User: The target is the arsenite efflux transporter metallochaperone ArsD from Clostridia.

Target sequence: MKKLDVYEPAMCCSTGVCGPSVDPKLVQFAQDVRWLEAQGATVNRYNLAQSLQAFADSSLIRAALEKEGNKALPAFVMNDAILLKGRYPSRDELAQWFGIGM

Starting minibinder: SPEDEYVRRFLFIARVLFEQIEEMPDSEEKRELVAHIRRDLRRLKKRVGEARRRAYREIYERARKFFQ

Folding the sequences together gives this model.
């Protein structure tokens, strides 16, 4: 199964629920990641606050940040190419990237 | 040098992180995030070589205003 690498802005949790705040996009994406993993996919999530080395080690992400700044995040990488920048994908987009029928 | 290039890459990413934190409104979320970063910087200090310790020191000094 294919692997997706996700580079995200600084955040204290990936679930979209931090203290009293709820971010619906992050809640939905977390559910979509679980759905992908149930299909056998590998999804690696790196946020800027917790994974400085992963960002520093990626020439692809460094170039995107140099060109566009924080607007380049979140960034979604498969097969050494950025598939999407600046927003979270829908489940339909994820299914297309992984070749999963819905 | 290759080590200087690595340090420069690491500092670039750290600068992006701190610019993002600076833009965040004061909140419980920001405070929790800063606490997490402080723990990660302490762990990173233990795992870096001498050249990278210089970069760590610069990162820590820039981050100090958020720890207080």
């Amino acid at each position: 199964m294919k692997k997706l690498d996700v580079y995200e802005p600084a955040m204290c949790c990936s679930t979209g629920v931090c203290g009293p705040s709820v971010d619906p996009k992050l809640v939905q994406f977390a559910q979509d990641v679980r759905w992908l993993e149930a299909q056998g996919a590998t999804v690696n999530r790196y946020n800027l606050a917790q994974s400085l080395q992963a960002f520093a080690d990626s020439s692809l992400i460094r170039a995107a940040l140099e060109k566009e700044g924080n607007k380049a995040l979140p960034a979604f990488v498969m097969n050494d190419a950025i598939l999407l920048k600046g927003r979270y994908p829908s489940r339909d987009e994820l299914a297309q990237w992984f070749g999963i029928g819905m | 040098s290759p080590e200087d290039e690595y340090v420069r890459r690491f500092l670039f990413i750290a600068r992006v992180l701190f610019e993002q934190i600076e833009e965040m409104p004061d909140s419980e979320e920001k405070r929790e995030l800063v606490a997490h970063i402080r723990r990660d910087l302490r762990r990173l200090k233990k795992r870096v070589g001498e050249a990278r310790r210089r970069a760590y020191r610069e990162i820590y000094e820039r981050a100090r205003k958020f720890f207080q």

All structures and binding outcomes here are computed, not measured.

In the binder, Ala14 has no steady contact, Leu17 rests against target Leu48, Ala49 and Leu52, and Glu32 grazes target Cys12. Do Ala14Ser, Leu17Val and Glu32Trp together make a better binder?

Reply: No, a worse one is predicted, with no reliable placement on the target. Shortening Leu17 may leave a hydrophobic patch underfilled, but any of the substitutions could be responsible. The start remains the incumbent, the best design so far.

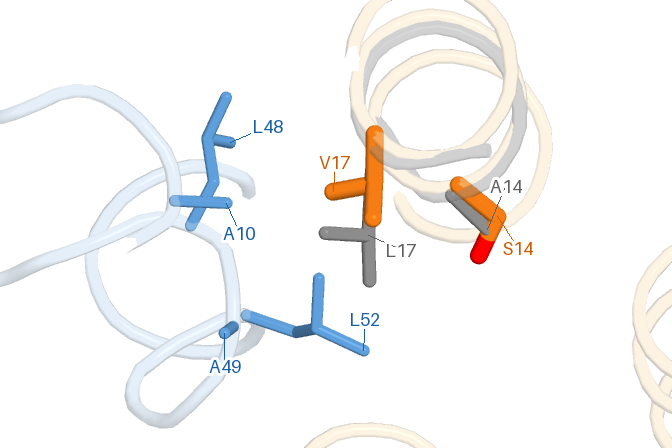
Leu17Val and Ala14Ser near target Leu48, Ala49 and Leu52, with old side chains gray, new ones orange and target residues blue. Only one of the repeated predictions is pictured each time, with dashes for its possible hydrogen bonds; a bond that most other predictions lack is treated as absent in the text.

User: Binder Tyr6 hydrogen-bonds to target Gln53, Phe10 touches target Leu52 and Gln53, and Phe12 meets target Arg62, Leu65 and Glu66. Would Tyr6His, Phe10Gln and Phe12Asn damage the interface?

Reply: Yes, predicted binding suffers. His6 touches target Gln53, Gln10 keeps only target Leu52, and Asn12 disengages. Lost aromatic packing plausibly outweighs a new hydrogen bond from the binder's Val16 backbone to target Asn70.

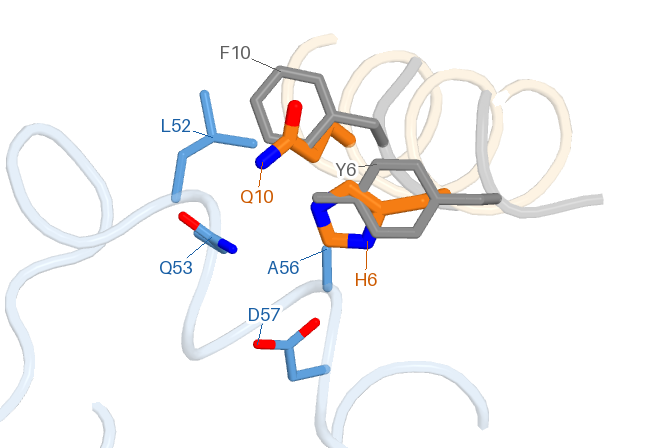
Phe10Gln and Tyr6His near target Leu52 and Gln53.

User: Binder Arg9 lies against the target's similarly charged Arg62. Does Arg9Glu improve affinity?

Reply: No, predicted affinity drops. Glu9 forms a salt bridge with target Arg62, so the contacts don't explain the loss.

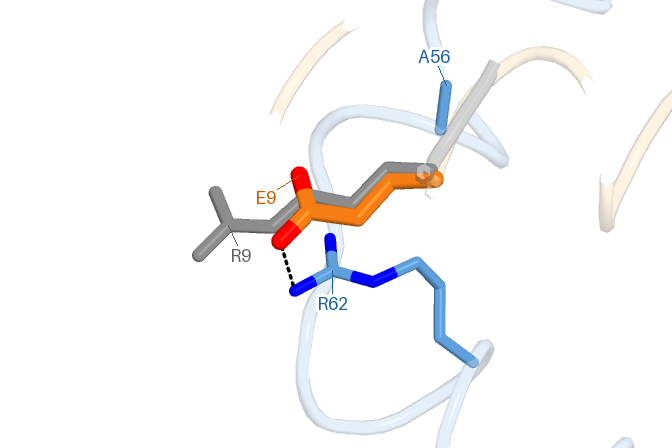
Arg9Glu near target Ala56 and Arg62.

User: Binder Phe10 touches target Leu52 and Gln53. Say what Phe10Met does to the interaction.

Reply: It greatly tightens the modelled interaction, and this design becomes the incumbent. Met10 keeps those partners and adds target Ala56, while the binder's Val16 backbone hydrogen-bonds to target Asn70. Flexible, nonpolar methionine probably fits this helical surface better than a rigid ring.

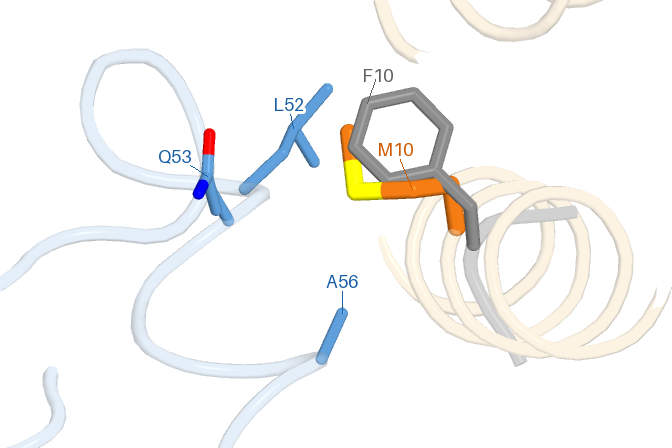
Phe10Met near target Leu52, Gln53 and Ala56.

User: Binder Ile13 contacts target Leu52, Phe55 and Ala56; Gln20 touches target Pro9 and hydrogen-bonds to the target's Ala10 backbone; Leu33 covers target Ala10, Met11 and Cys12. Any binding penalty from Ile13Met, Gln20Trp and Leu33Ile?

Reply: Yes, a predicted penalty. Met13 adds target Leu65, and Ile33 trades target Cys12 for Ala49. Trp20 reaches target Leu48, Asn70 and Leu73 but loses the backbone bond, a possible cost that this combination cannot isolate.

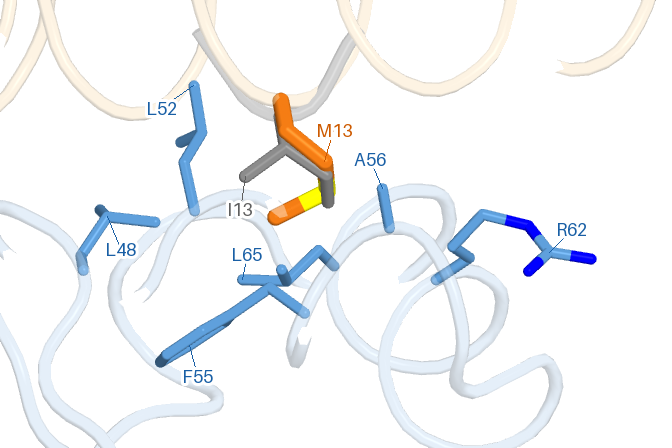
Ile13Met near target Leu52, Phe55, Ala56 and Leu65.

User: Binder Phe18 makes no lasting target contact. Classify binding after Phe18Leu as increased, decreased or unchanged.

Reply: Increased, in the prediction, so Leu18 joins Met10 in the incumbent. Leu18 also lacks steady contact, suggesting an indirect effect. Binder Glu29, His36 and Asp40 gain target Cys12, Ala49 and Leu52, respectively, while other contacts lapse, including the Val16 backbone bond.

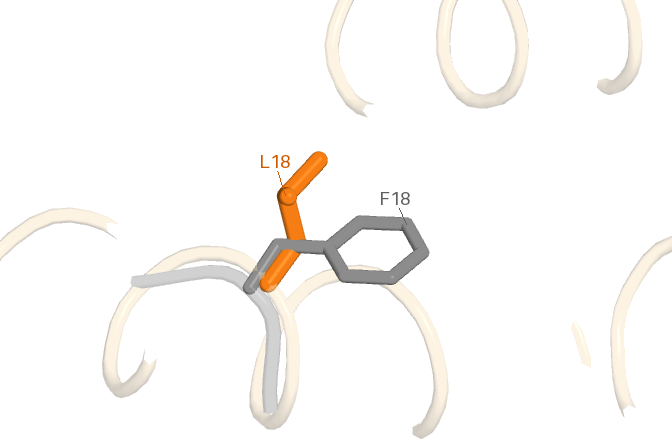
Phe18Leu, with no target residue close enough to draw.

User: Binder Arg57, in the third helix, has no steady target partner. Does Arg57Asp make a better binder?

Reply: No, predicted binding is about the same. Asp57 also stays off the interface, which probably makes the charge reversal tolerable. The incumbent stands.

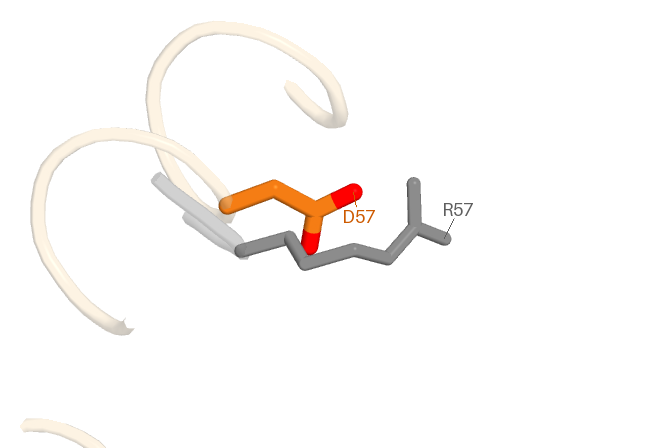
Arg57Asp, with no target residue nearby.

User: Binder Leu17 sits against target Leu48, Ala49 and Leu52, Glu19 brushes target Asn70, and Asp40 touches target Leu52. Would Leu17Trp, Glu19Leu and Asp40Tyr damage the interface?

Reply: Yes, binding is expected to suffer badly, and no dependable bound arrangement emerges. The bulky rings may crowd the surface around target Leu52, though the individual effects are unresolved.

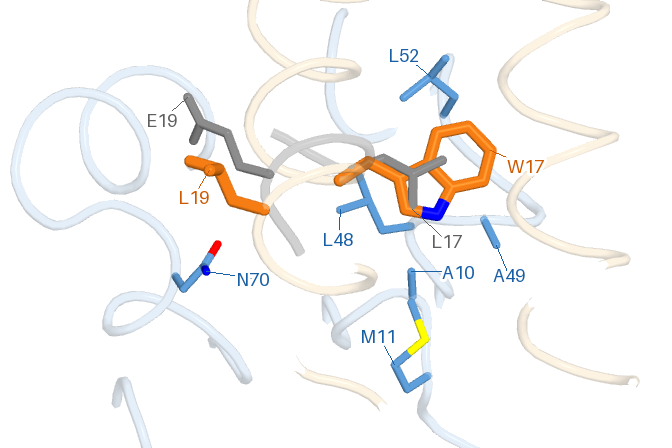
Leu17Trp and Glu19Leu near target Leu48, Ala49, Leu52 and Asn70.

User: Binder Arg52 has no stable target contact. Does Arg52Asn improve affinity?

Reply: No, computed affinity is steady, and the substitution is not kept. Asn52 finds no partner either, consistent with the third helix lying outside the interface.

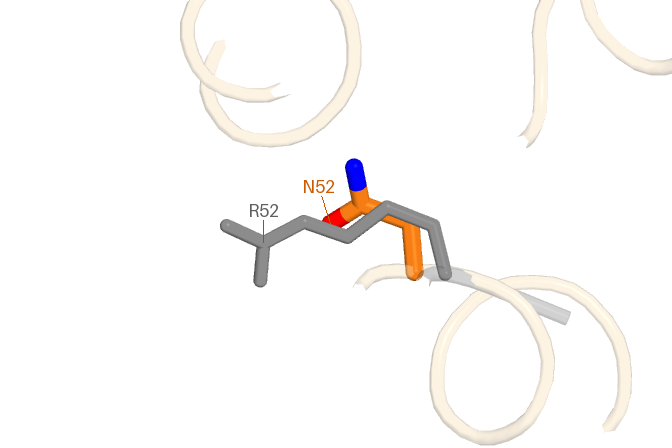
Arg52Asn, with no target residue in range.

User: Binder His36, in the second helix, leans on target Ala49 and Gln50. Say what His36Asp does to the interaction.

Reply: It greatly loosens the predicted interaction. Asp36 loses hold of that loop, and binder Leu33 leaves target Ala10 and Met11, despite new hydrogen bonds elsewhere. A short, charged side chain probably cannot replace the ring's packing.

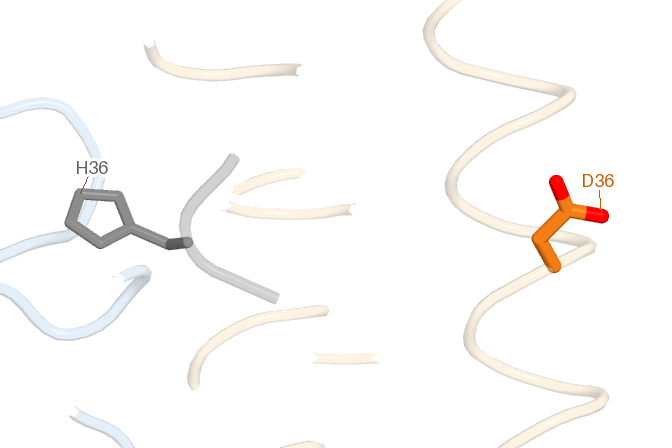
His36Asp, with the old binder overlaid on the new pose and no target residue close enough to draw.

User: Binder Arg9 still lies against target Arg62. Any binding penalty from Arg9Asp?

Reply: None predicted, and no bonus either, so Arg9 stays. Like glutamate in the earlier background, Asp9 forms a salt bridge with target Arg62 without benefit. The cost of shedding water may offset the attraction.

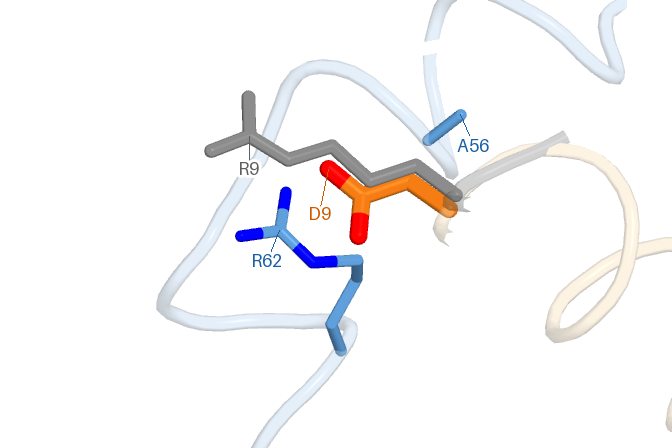
Arg9Asp near target Ala56 and Arg62.

User: Binder Val16 touches target Leu65. Is binding increased, decreased or unchanged by Val16Ser?

Reply: Essentially unchanged in the model, so Val16 stays. Ser16 gives up that contact while its backbone hydrogen-bonds to target Asn70, possibly an even trade.

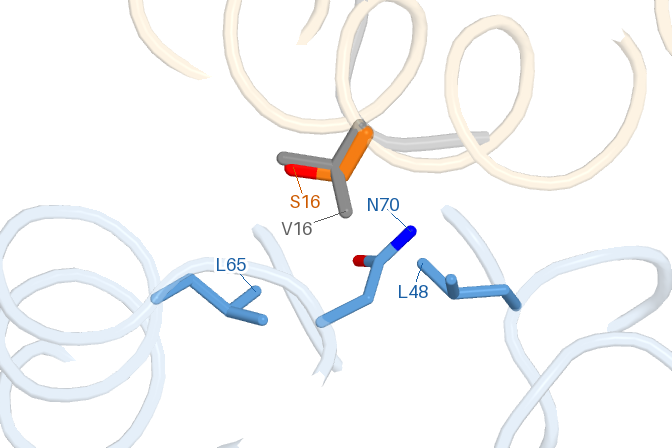
Val16Ser near target Leu48, Leu65 and Asn70.

User: Binder Glu19 only skims target Asn70. Does Glu19Tyr make a better binder?

Reply: No, it is predicted to be little different, and the incumbent stands. Tyr19 settles against target Asn70, but covering this polar residue apparently adds little.

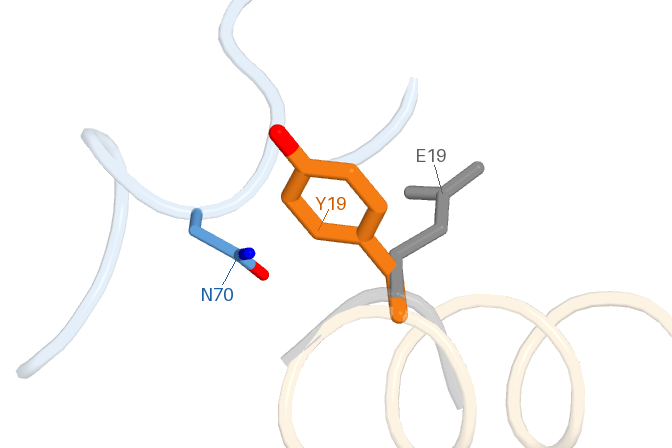
Glu19Tyr near target Asn70.

User: Binder Gln20 contacts target Pro9, Ala10 and Asn70, hydrogen-bonding to the Ala10 backbone. Would Gln20Leu damage the interface?

Reply: Yes, modelled binding suffers. Leu20 touches only target Ala10, and binder Leu33 loses target Met11. Leucine's side chain cannot hydrogen-bond, which suggests that the amide helps anchor this target loop.

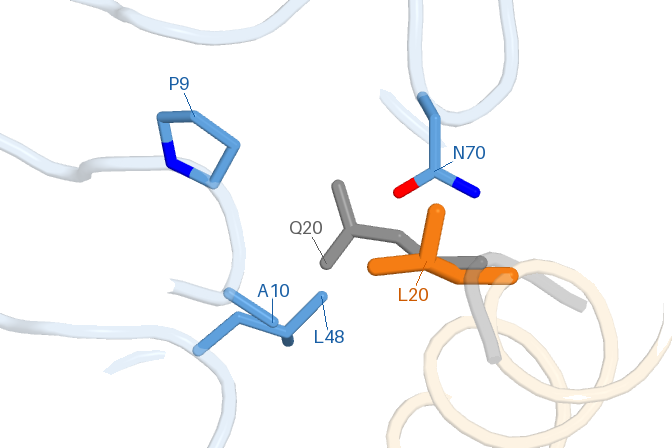
Gln20Leu near target Pro9, Ala10 and Asn70.

User: Binder Asp40 rests on target Leu52. Does Asp40Ser improve affinity?

Reply: No, predicted affinity holds steady, and Asp40 stays. Ser40 scarcely reaches target Leu52, so that contact seems dispensable.

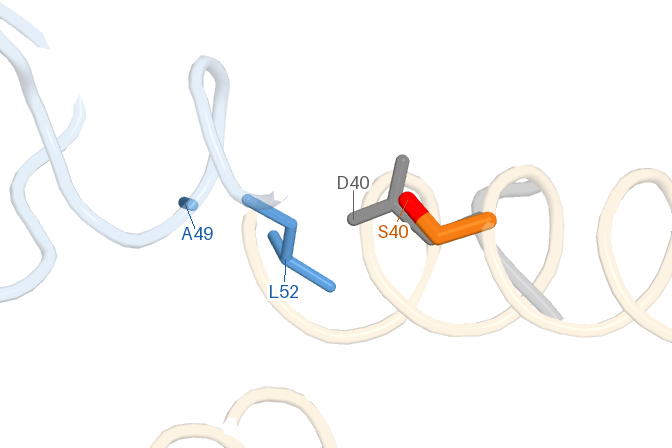
Asp40Ser near target Ala49 and Leu52.

User: Binder Arg9 meets target Arg62, Glu32 grazes target Cys12, and Asp40 touches target Leu52. Say what Arg9Asp, Glu32Tyr and Asp40Leu do together.

Reply: They loosen the computed interaction. Asp9 pairs with target Arg62, Tyr32 hydrogen-bonds to target Gln50, and Leu40 keeps target Leu52. Binder His36 gains a hydrogen bond to the target's Ala49 backbone but stops packing against Gln50, a possible cost. Arg9Asp alone is neutral, pointing to the other substitutions or the combination.

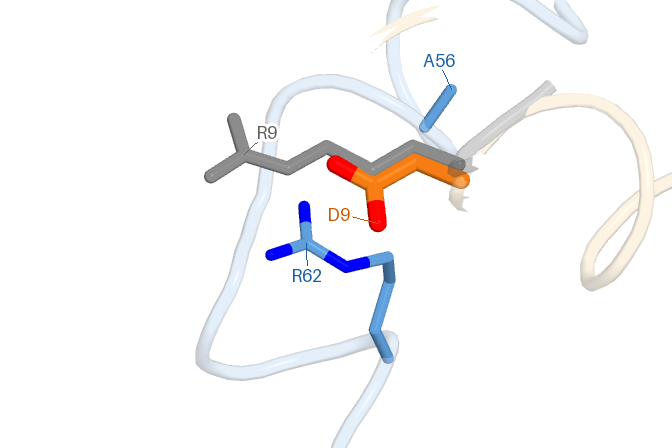
Arg9Asp in the combined design, near target Ala56 and Arg62.

User: Binder Leu33 touches target Ala10 and Met11, while binder Ile37 and Arg57 lack steady contacts. Any binding penalty from Leu33Ala, Ile37Leu and Arg57Asp?

Reply: None; a bonus is predicted, and all three enter the incumbent. Ala33 just brushes target Ala49, while Leu37 and Asp57 have no steady partners. Binder Gln20 gains target Leu48, Met24 gains target Met11, and Glu29 shifts from target Cys12 to Cys18. Arg57Asp alone is neutral, so the second-helix substitutions may be letting neighbors settle against the target's loops.

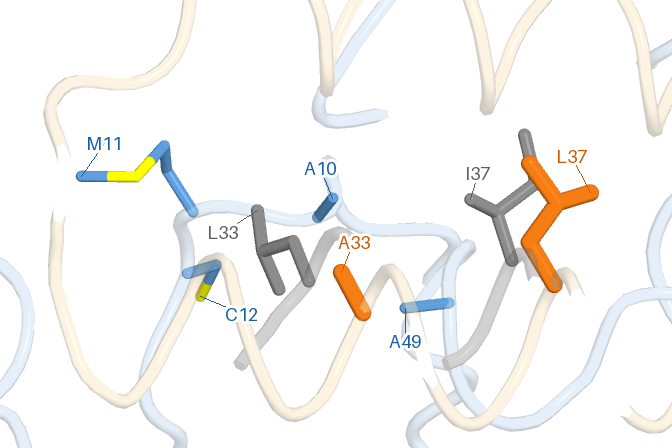
Leu33Ala and Ile37Leu near target Ala10, Met11, Cys12 and Ala49.

User: Binder Asp40 still contacts target Leu52. Classify binding after Asp40Asn as increased, decreased or unchanged.

Reply: About unchanged, by prediction, so the incumbent stands. Asn40 keeps the contact, suggesting that the charge matters little.

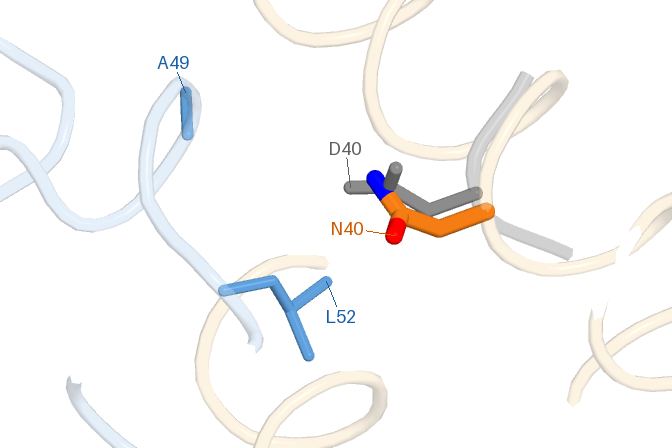
Asp40Asn near target Ala49 and Leu52.

User: Which design is best overall?

Reply: The one carrying Phe10Met, Phe18Leu, Leu33Ala, Ile37Leu and Arg57Asp. Its interface is confidently modelled, and its predicted binding is far better than the start's.

Its sequence: SPEDEYVRRMLFIARVLLEQIEEMPDSEEKREAVAHLRRDLRRLKKRVGEARRRAYDEIYERARKFFQ

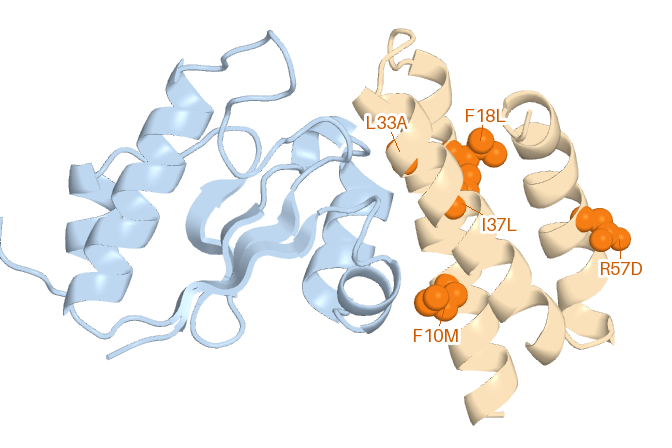
The whole complex, with the target pale blue, the binder pale orange and side chains that differ from the start as orange spheres.

User: What does this target want from a binder?

Reply: The predictions favor a hydrophobic face on the binder's first helix: flexible Met10 and aliphatic Ile13 and Leu17 around target Leu52, with Phe12 against target Arg62, Leu65 and Glu66. Of these, only position 10 is tested alone. They also favor Gln20's amide bonding to the target's Ala10 backbone, and His36's ring against target Ala49 and Gln50. Binder Leu18, and Ala33 together with Leu37, appear to help indirectly.

They disfavor aspartate at binder position 36, leucine at 20, and combinations that resize Leu17 or make positions 10 and 12 polar. An acid at position 9 facing target Arg62 brings no predicted gain and can hurt, while the single substitutions at binder positions 16, 19, 40, 52 and 57 make little difference.